Target, Mediator of RNA polymerase II transcription subunit 16 (possibly a single domain): MYHFGTKCSNSPTILSGASNFGEKFSRVKFSPSLTLFGGKPMEGWIAVTISGLVTVSLLKPNGQVLTSTESLCRLRCRVALADIAFTGGGNIVVATSDGSSASPVQFYKVCVSVVNEKCKIDTEILPSLFMRCTTDPARKDKYPAITHLKFLARDMSEQVSSLGFPSPVLAASSF

Starting binder, a nanobody: EVQLVESGGGLVQAGGSLRLSCVASGITDSDDWIAWYRQPPGNERDWVATIDEDFYKPADSVKGRFTVSRDNAKNTLYLQMNSLEPEDTATYYCWDNDDGIWGQGTLVTVSS

In silico complex, binder last:
């Protein structure tokens, strides 16, 4: 787990970029190799807002920050929970949930590149997944809340998936 | 063997209304819940609403505009769509959770 402000030499710049959008983030992650520019890794951060916007800030070697924002959702959505998986080469998978097991976890492919000295974000909706919560017959809550959403690492032998990305294990719980 | 057939799609002006039907045939489980999805042109399927006997949860994008009703005698689920917007243009599918079965879809086009 990364800590903001402790190991990132450009933490004030990244935090300033985030504050420029004025909306609360559901999830923020830093990557030393968020995308490639000229074949070299470019560091930065990616954030997902509660309203389903994705914001990327990239740090150029000269200290300049490139920032861009795109919508994950085609229309209005609510992102109470999100997780972000870096799959390499500027390819990112985002999982979102509105916090209810009565609605699916939604996945998005996010591709980040640098074009004409600008950060470019391309998004694509991927197939969704309903979380199957084990039902207790004594419980009256048929659709418990989802309180955690996280990609987990998997054995490479299990990586083939109909979704075309690493086989994540989403952890959901109701407390 | 369960089959799902959607109908009621068509062309409608923005601000208009349309009612879709999902008819299930074959063996049905009373514990089944059904979801409506839609697939905008060139995009993946997007969740619209989850429906169970006593439960209805719409996606935020359709909350307050779309409602659901059921006619158990006809084994039919209805999706009432009001205040339609051009962004609601899509092929609409019903989906059966227990069997993992999709219907064939019905096209809704909302013109501006």
């Amino acid at each position: 787990m990364y800590h903001f402000g402790t190991k990132c030499s450009n933490s004030p710049t990244i935090l300033s970029g985030a504050s420029n959008f004025g909306e609360k983030f559901s999830r923020v992650k830093f990557s030393p190799s968020l995308t490639l520019f000229g074949g070299k890794p470019m560091e930065g951060w990616i954030a997902v807002t509660i309203s389903g916007l994705v914001t990327v800030s990239l740090l150029k070697p000269n200290g300049q920050v490139l920032t861009s924002t795109e919508s994950l959702c085609r229309l209005r959505c609510r992102v109470a929970l999100a997780d972000i998986a870096f799959t390499g080469g500027g390819n990112i998978v985002v999982a979102t949930s509105d916090g209810s097991s009565a609605s699916p976890v939604q996945f998005y492919k996010v591709c980040v590149s640098v074009v004409n000295e600008k950060c470019k974000i391309d998004t694509e909706i991927l197939p969704s997944l309903f979380m199957r919560c084990t039902t207790d017959p004594a419980r009256k809550d048929k659709y418990p809340a989802i309180t955690h959403l996280k990609f987990l690492a998997r054995d490479m032998s299990e990586q083939v998936s109909s979704l075309g990305f690493p086989s994540p294990v989403l952890a959901a719980s109701s407390f | 063997e369960v089959q799902l057939v959607e109908s009621g799609g068509g062309l409608v002006q923005a601000g208009g209304s349309l009612r879709l039907s999902c008819v299930a045939s074959g063996i049905t489980d009373s514990d089944d819940w059904i979801a409506w999805y839609r697939q905008p042109p060139g995009n993946e399927r997007d969740w619209v609403a989850t429906i169970d006997e006593d439960f209805y949860k719409p996606a935020d994008s359709v909350k307050g505009r779309f409602t659901v009703s059921r006619d158990n005698a006809k084994n039919t689920l209805y999706l009432q769509m009001n205040s339609l917007e051009p962004e609601d243009t899509a092929t609409y599918y019903c989906w059966d959770n227990d069997d993992g079965i999709w219907g064939q879809g019905t096209l809704v086009t909302v013109s501006s």

The site consists mostly of target loops. It combines a packing surface around A102, P104, F130 and Y143 with basic residues (R74, R76, R78, R132, K142) and the acidic D98. The nanobody, numbered sequentially along its chain, engages it through all three CDRs and the framework. All structures and outcomes here are computed, with no laboratory measurement.

## Mutant 1

In T50→V + F55→I, the original threonine hydrogen-bonds to the backbone of target A102, and the phenylalanine rests against A102 and Y143. Predicted affinity worsens sharply. No reliable complex emerges; a lost hydroxyl or a lost ring could be responsible. The starting design remains the current lead.

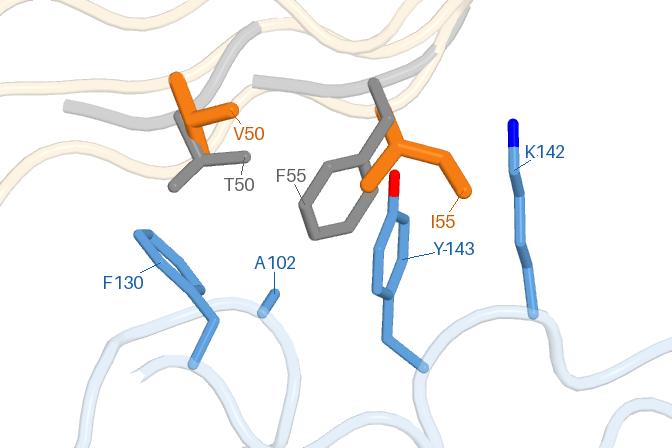
T50→V + F55→I overlaid on the earlier pose, with old side chains gray, new ones orange, and target A102, F130, K142 and Y143 blue. Here and below, any dashes link polar atoms that lie close in one sampled model; some don't hold up in repeat predictions, and the text doesn't count them.

## Mutant 2

A35→G + K57→R + W95→G alters an alanine grazing target F130, a lysine salt-bridged to target D98, and a tryptophan lying against F130. The binder is expected to bind far worse. Its placement is uncertain, but stripping side chains from around F130 is a plausible cause.

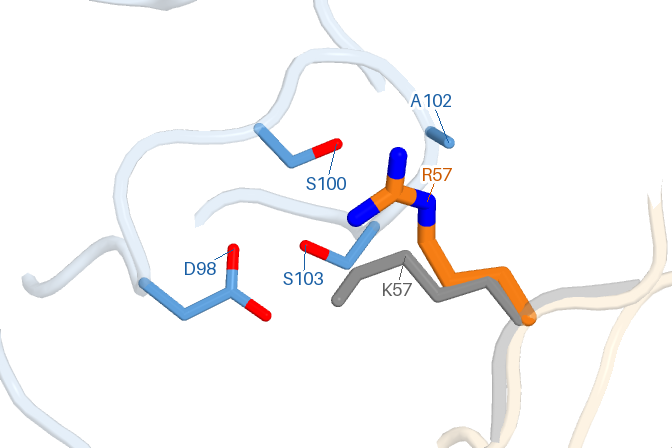
K57→R overlaid on the earlier pose near target D98, S100, A102 and S103.

## Mutant 3

In E53→D + F55→Y + N97→E, binder E53 has no stable partner, F55 contacts target A102 and Y143, and N97 brushes target R132. The modeled complex suggests tighter binding, and this mutant becomes the current lead. Binder D53 stays unengaged, Y55 preserves the packing, and E97 forms a salt bridge with R132. Binder D46 also gains one with target R74. The added charge pairs may explain the gain, though no substitution is isolated.

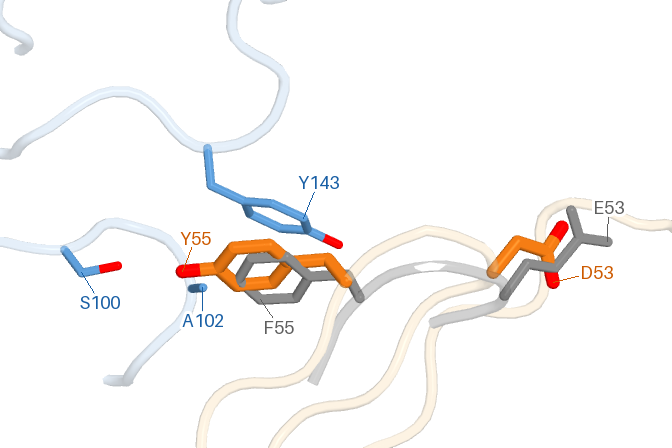
E53→D + F55→Y with target S100, A102 and Y143.

## Mutant 4

D52→E + Y55→H changes an aspartate that pairs with target K142 and hydrogen-bonds to Y143, plus the tyrosine against A102 and Y143. Calculations indicate that complex formation is strongly disfavored. No dependable geometry results; the longer acid or the smaller, more polar ring may fit poorly.

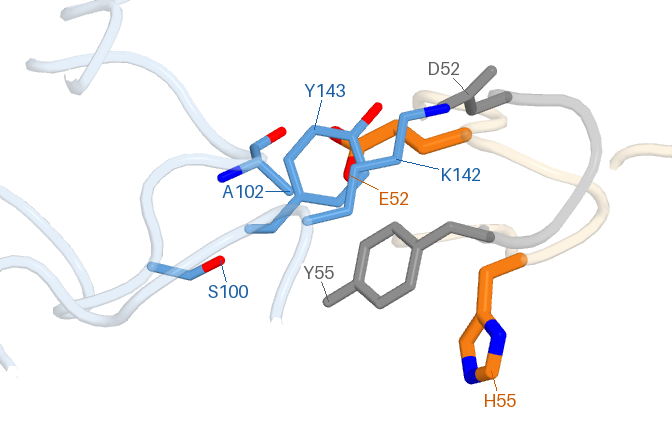
D52→E + Y55→H overlaid on the earlier pose near target A102, K142 and Y143.

## Mutant 5

K57→I replaces the lysine that bridges to target D98 and lies along S100 and A102. Predicted affinity falls steeply. The binder cannot be placed confidently, perhaps because isoleucine offers the target carboxylate no polar partner.

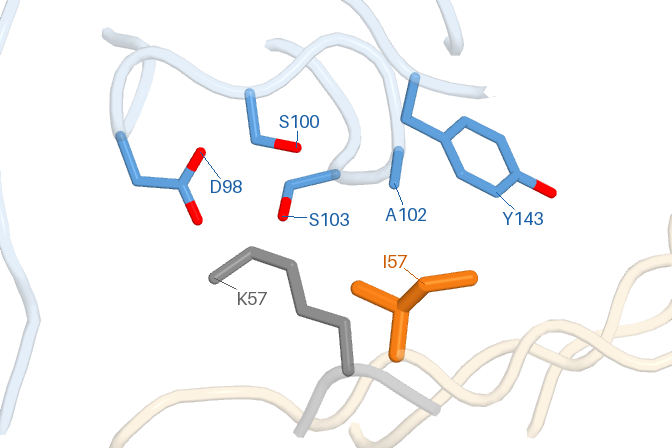
K57→I with target D98, S100, A102, S103 and Y143.

## Mutant 6

K57→L exchanges the same lysine, the partner of target D98, for a differently branched side chain. The binder ends up binding much worse in the prediction. Its position is again unresolved, and the matching results suggest that missing polarity matters more than branching.

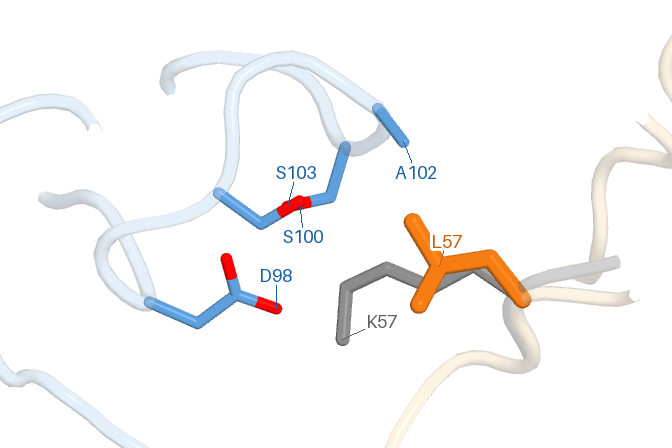
K57→L overlaid on the earlier pose near target D98, S100, A102 and S103.

## Mutant 7

Y55→S + E97→Q + D98→S replaces the ring against target A102 and Y143 and two binder acids paired with target R132. Modeling suggests much looser binding. No clear arrangement emerges, and reduced packing and lost charge are both candidate causes.

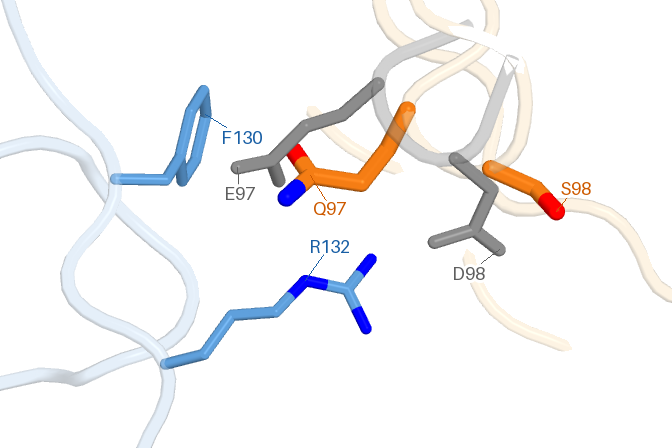
Binder E97→Q + D98→S overlaid on the earlier pose near target F130 and R132.

## Mutant 8

In D31→S + Y55→S + K57→R, the original aspartate pairs with target K142, the tyrosine contacts A102 and Y143, and the lysine pairs with target D98. Calculations strongly disfavor this complex and yield no trustworthy contacts. Y55→S and K57→R each recur from earlier losses, but neither is tested alone.

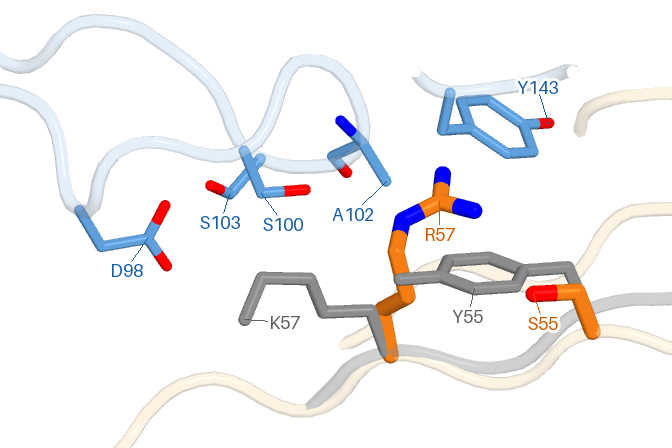
Y55→S + K57→R overlaid on the earlier pose near target D98, A102 and Y143.

## Mutant 9

D52→Q puts an amide in place of the acid engaging target K142 and Y143. Computed affinity drops greatly. Although the complex is unresolved, this single substitution suggests that aspartate's charge, its short reach or both are important.

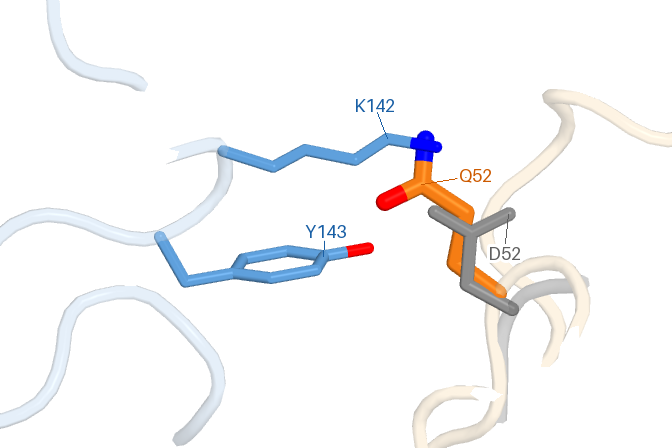
D52→Q overlaid on the earlier pose near target K142 and Y143.

## Mutant 10

D52→N + W95→S changes the partner of target K142 and Y143 along with the tryptophan against target F130. The binder is predicted to bind far worse, with no settled orientation. Asparagine retains aspartate's size without its charge, but losing the tryptophan could equally explain the result.

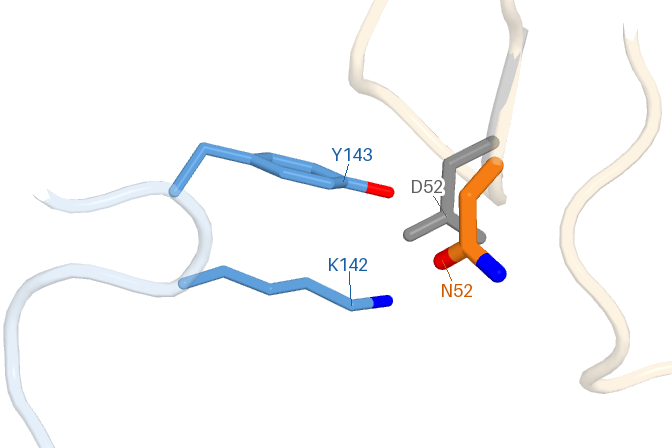
D52→N overlaid on the earlier pose near target K142 and Y143.

## Mutant 11

K57→Y + E97→Y replaces residues salt-bridged to target D98 and R132, respectively. The modeled complex suggests tighter binding, making this the current lead. Binder Y57 hydrogen-bonds to target R78 and D98 while lying against D98, S100, A102 and S103. Binder Y97 contacts target F130 and R132, with a backbone hydrogen bond to the latter.

Neither salt bridge is therefore indispensable in the model. Unlike isoleucine or leucine, tyrosine at 57 offers both broad packing and a polar tip, which may suit this patch, although either substitution could drive the gain.

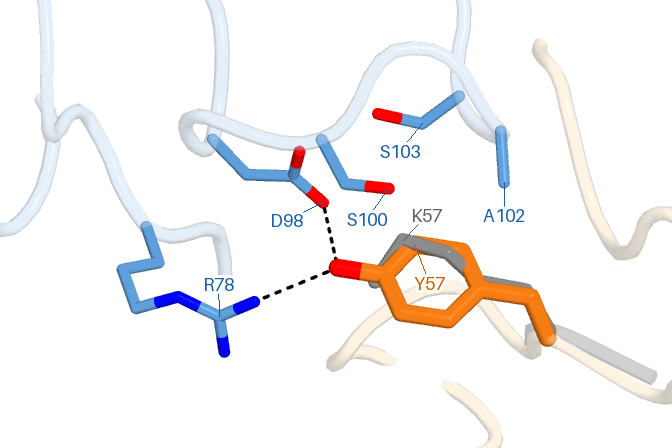
K57→Y with target R78, D98, S100, A102 and S103.

## Mutant 12

W33→F changes a CDR1 aromatic residue touching target F130 and Y143. Calculations indicate that it favors complex formation, and the mutant becomes the current lead. Binder F33 keeps both contacts and adds target R132, so the smaller ring may fit better among these side chains.

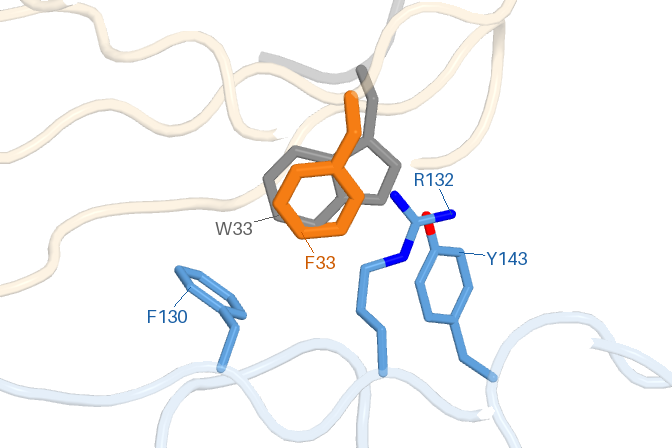
W33→F with target F130, R132 and Y143.

## Mutant 13

In D52→V + Y97→E, the aspartate by now pairs with target R132 and K142 and hydrogen-bonds to Y143, while the tyrosine contacts F130 and R132. Predicted affinity worsens greatly. Binder V52 retains only packing against Y143, and E97 only against F130. Binder W95 loses F130, although binder D98 gains a salt bridge to R132. Lost polar bonds and thinner aromatic packing may both contribute.

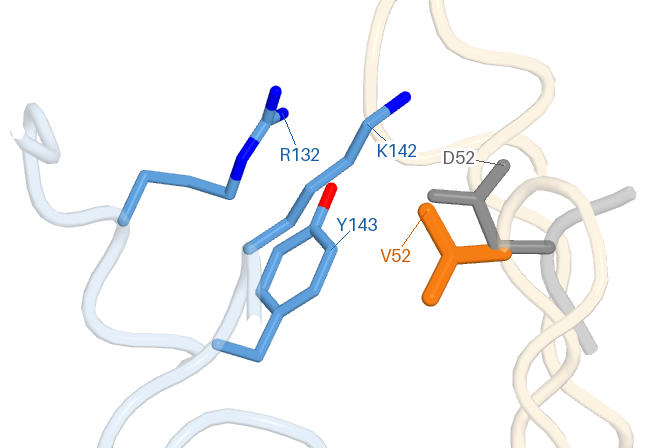
D52→V with target R132, K142 and Y143.

## Mutant 14

Y56→I + Y57→I + Y97→E replaces three binder tyrosines: Y56 has no persistent contact, Y57 hydrogen-bonds to target R78 and D98, and Y97 touches target F130 and R132. The binder is expected to bind much worse. Binder I56 is unengaged, I57 reaches only target A102, and E97 keeps both packing partners. Binder W47 loses F130 and Y55 loses A102, while binder D98 pairs with R132. The contacts lost at 57 are a likely contributor.

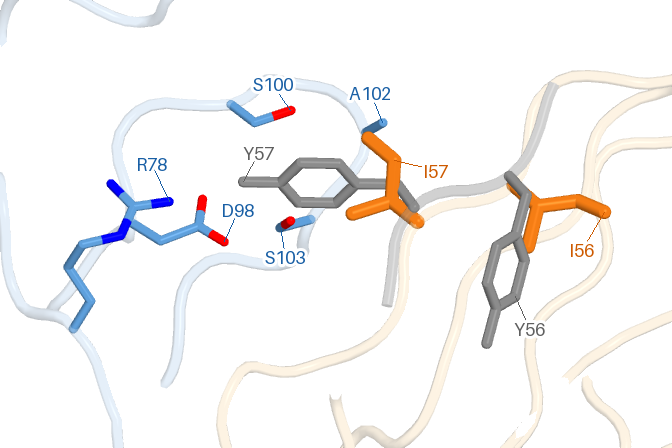
Y56→I + Y57→I with target R78, D98, S100, A102 and S103.

## Mutant 15

D32→A + D52→V + Y56→I alters two residues without lasting target contacts, plus binder D52, the partner of target R132, K142 and Y143. The modeled complex suggests looser binding than the current lead's. Binder A32 and I56 remain unengaged, V52 merely rests against Y143, and binder K63 approaches the like-charged target R78. The missing salt bridges at 52 probably contribute.

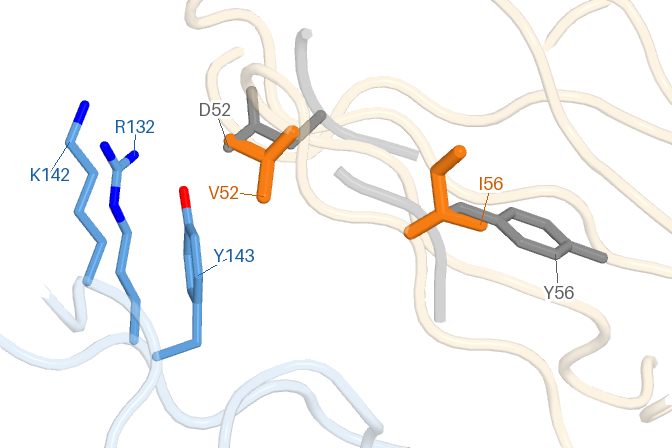
D52→V + Y56→I with target R132, K142 and Y143.

## Mutant 16

Y56→I + Y57→I changes the unengaged tyrosine and its neighbor, which spans target R78, D98, S100, A102 and S103. Calculations indicate that complex formation is strongly disfavored. Binder I57 touches only A102, I56 makes no stable contact, and binder D60 loses its packing against target R76. A large loss thus occurs even without Y97→E. The contacts point to position 57, though an indirect effect of 56 remains possible.

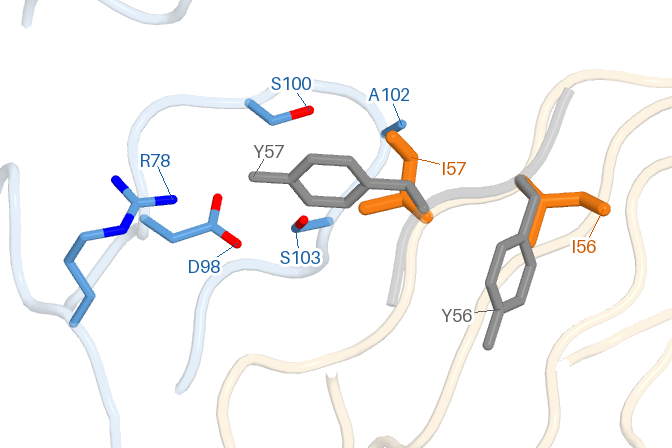
Y56→I + Y57→I with target R78, D98, S100, A102 and S103.

## Final design and site preferences

The best design is mutant 12, which carries W33→F + E53→D + F55→Y + K57→Y + N97→Y. Its interface is modeled with confidence, and it is predicted to bind far better than the starting nanobody.

Final sequence: EVQLVESGGGLVQAGGSLRLSCVASGITDSDDFIAWYRQPPGNERDWVATIDDDYYYPADSVKGRFTVSRDNAKNTLYLQMNSLEPEDTATYYCWDYDDGIWGQGTLVTVSS

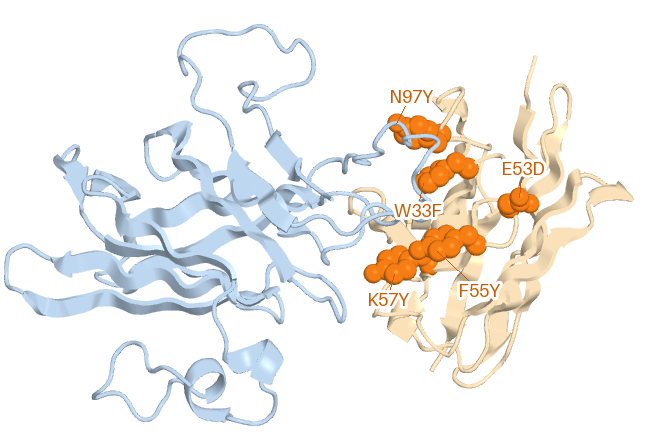
The whole final complex, with the target pale blue, the binder pale orange and side chains that differ from the start as orange spheres.

The predictions favor aromatic side chains around target F130, supplied by binder F33, Y37, W47, W95 and Y97, with phenylalanine preferred over tryptophan at 33. In CDR2 they favor aspartate at 52, facing target R132, K142 and Y143, and a side chain at 57 that both packs and offers target D98 a polar partner, as tyrosine does. Binder T50 and a phenylalanine or tyrosine at 55 appear worth keeping beside target A102, though that evidence comes from combined substitutions. The framework acids D46 and D60 pair with target R74 and R78 but are never varied.

The predictions disfavor aliphatic residues at 57 and neutral or longer replacements at 52. Less certainly, they also argue against small side chains in place of the rings at 55 and 95.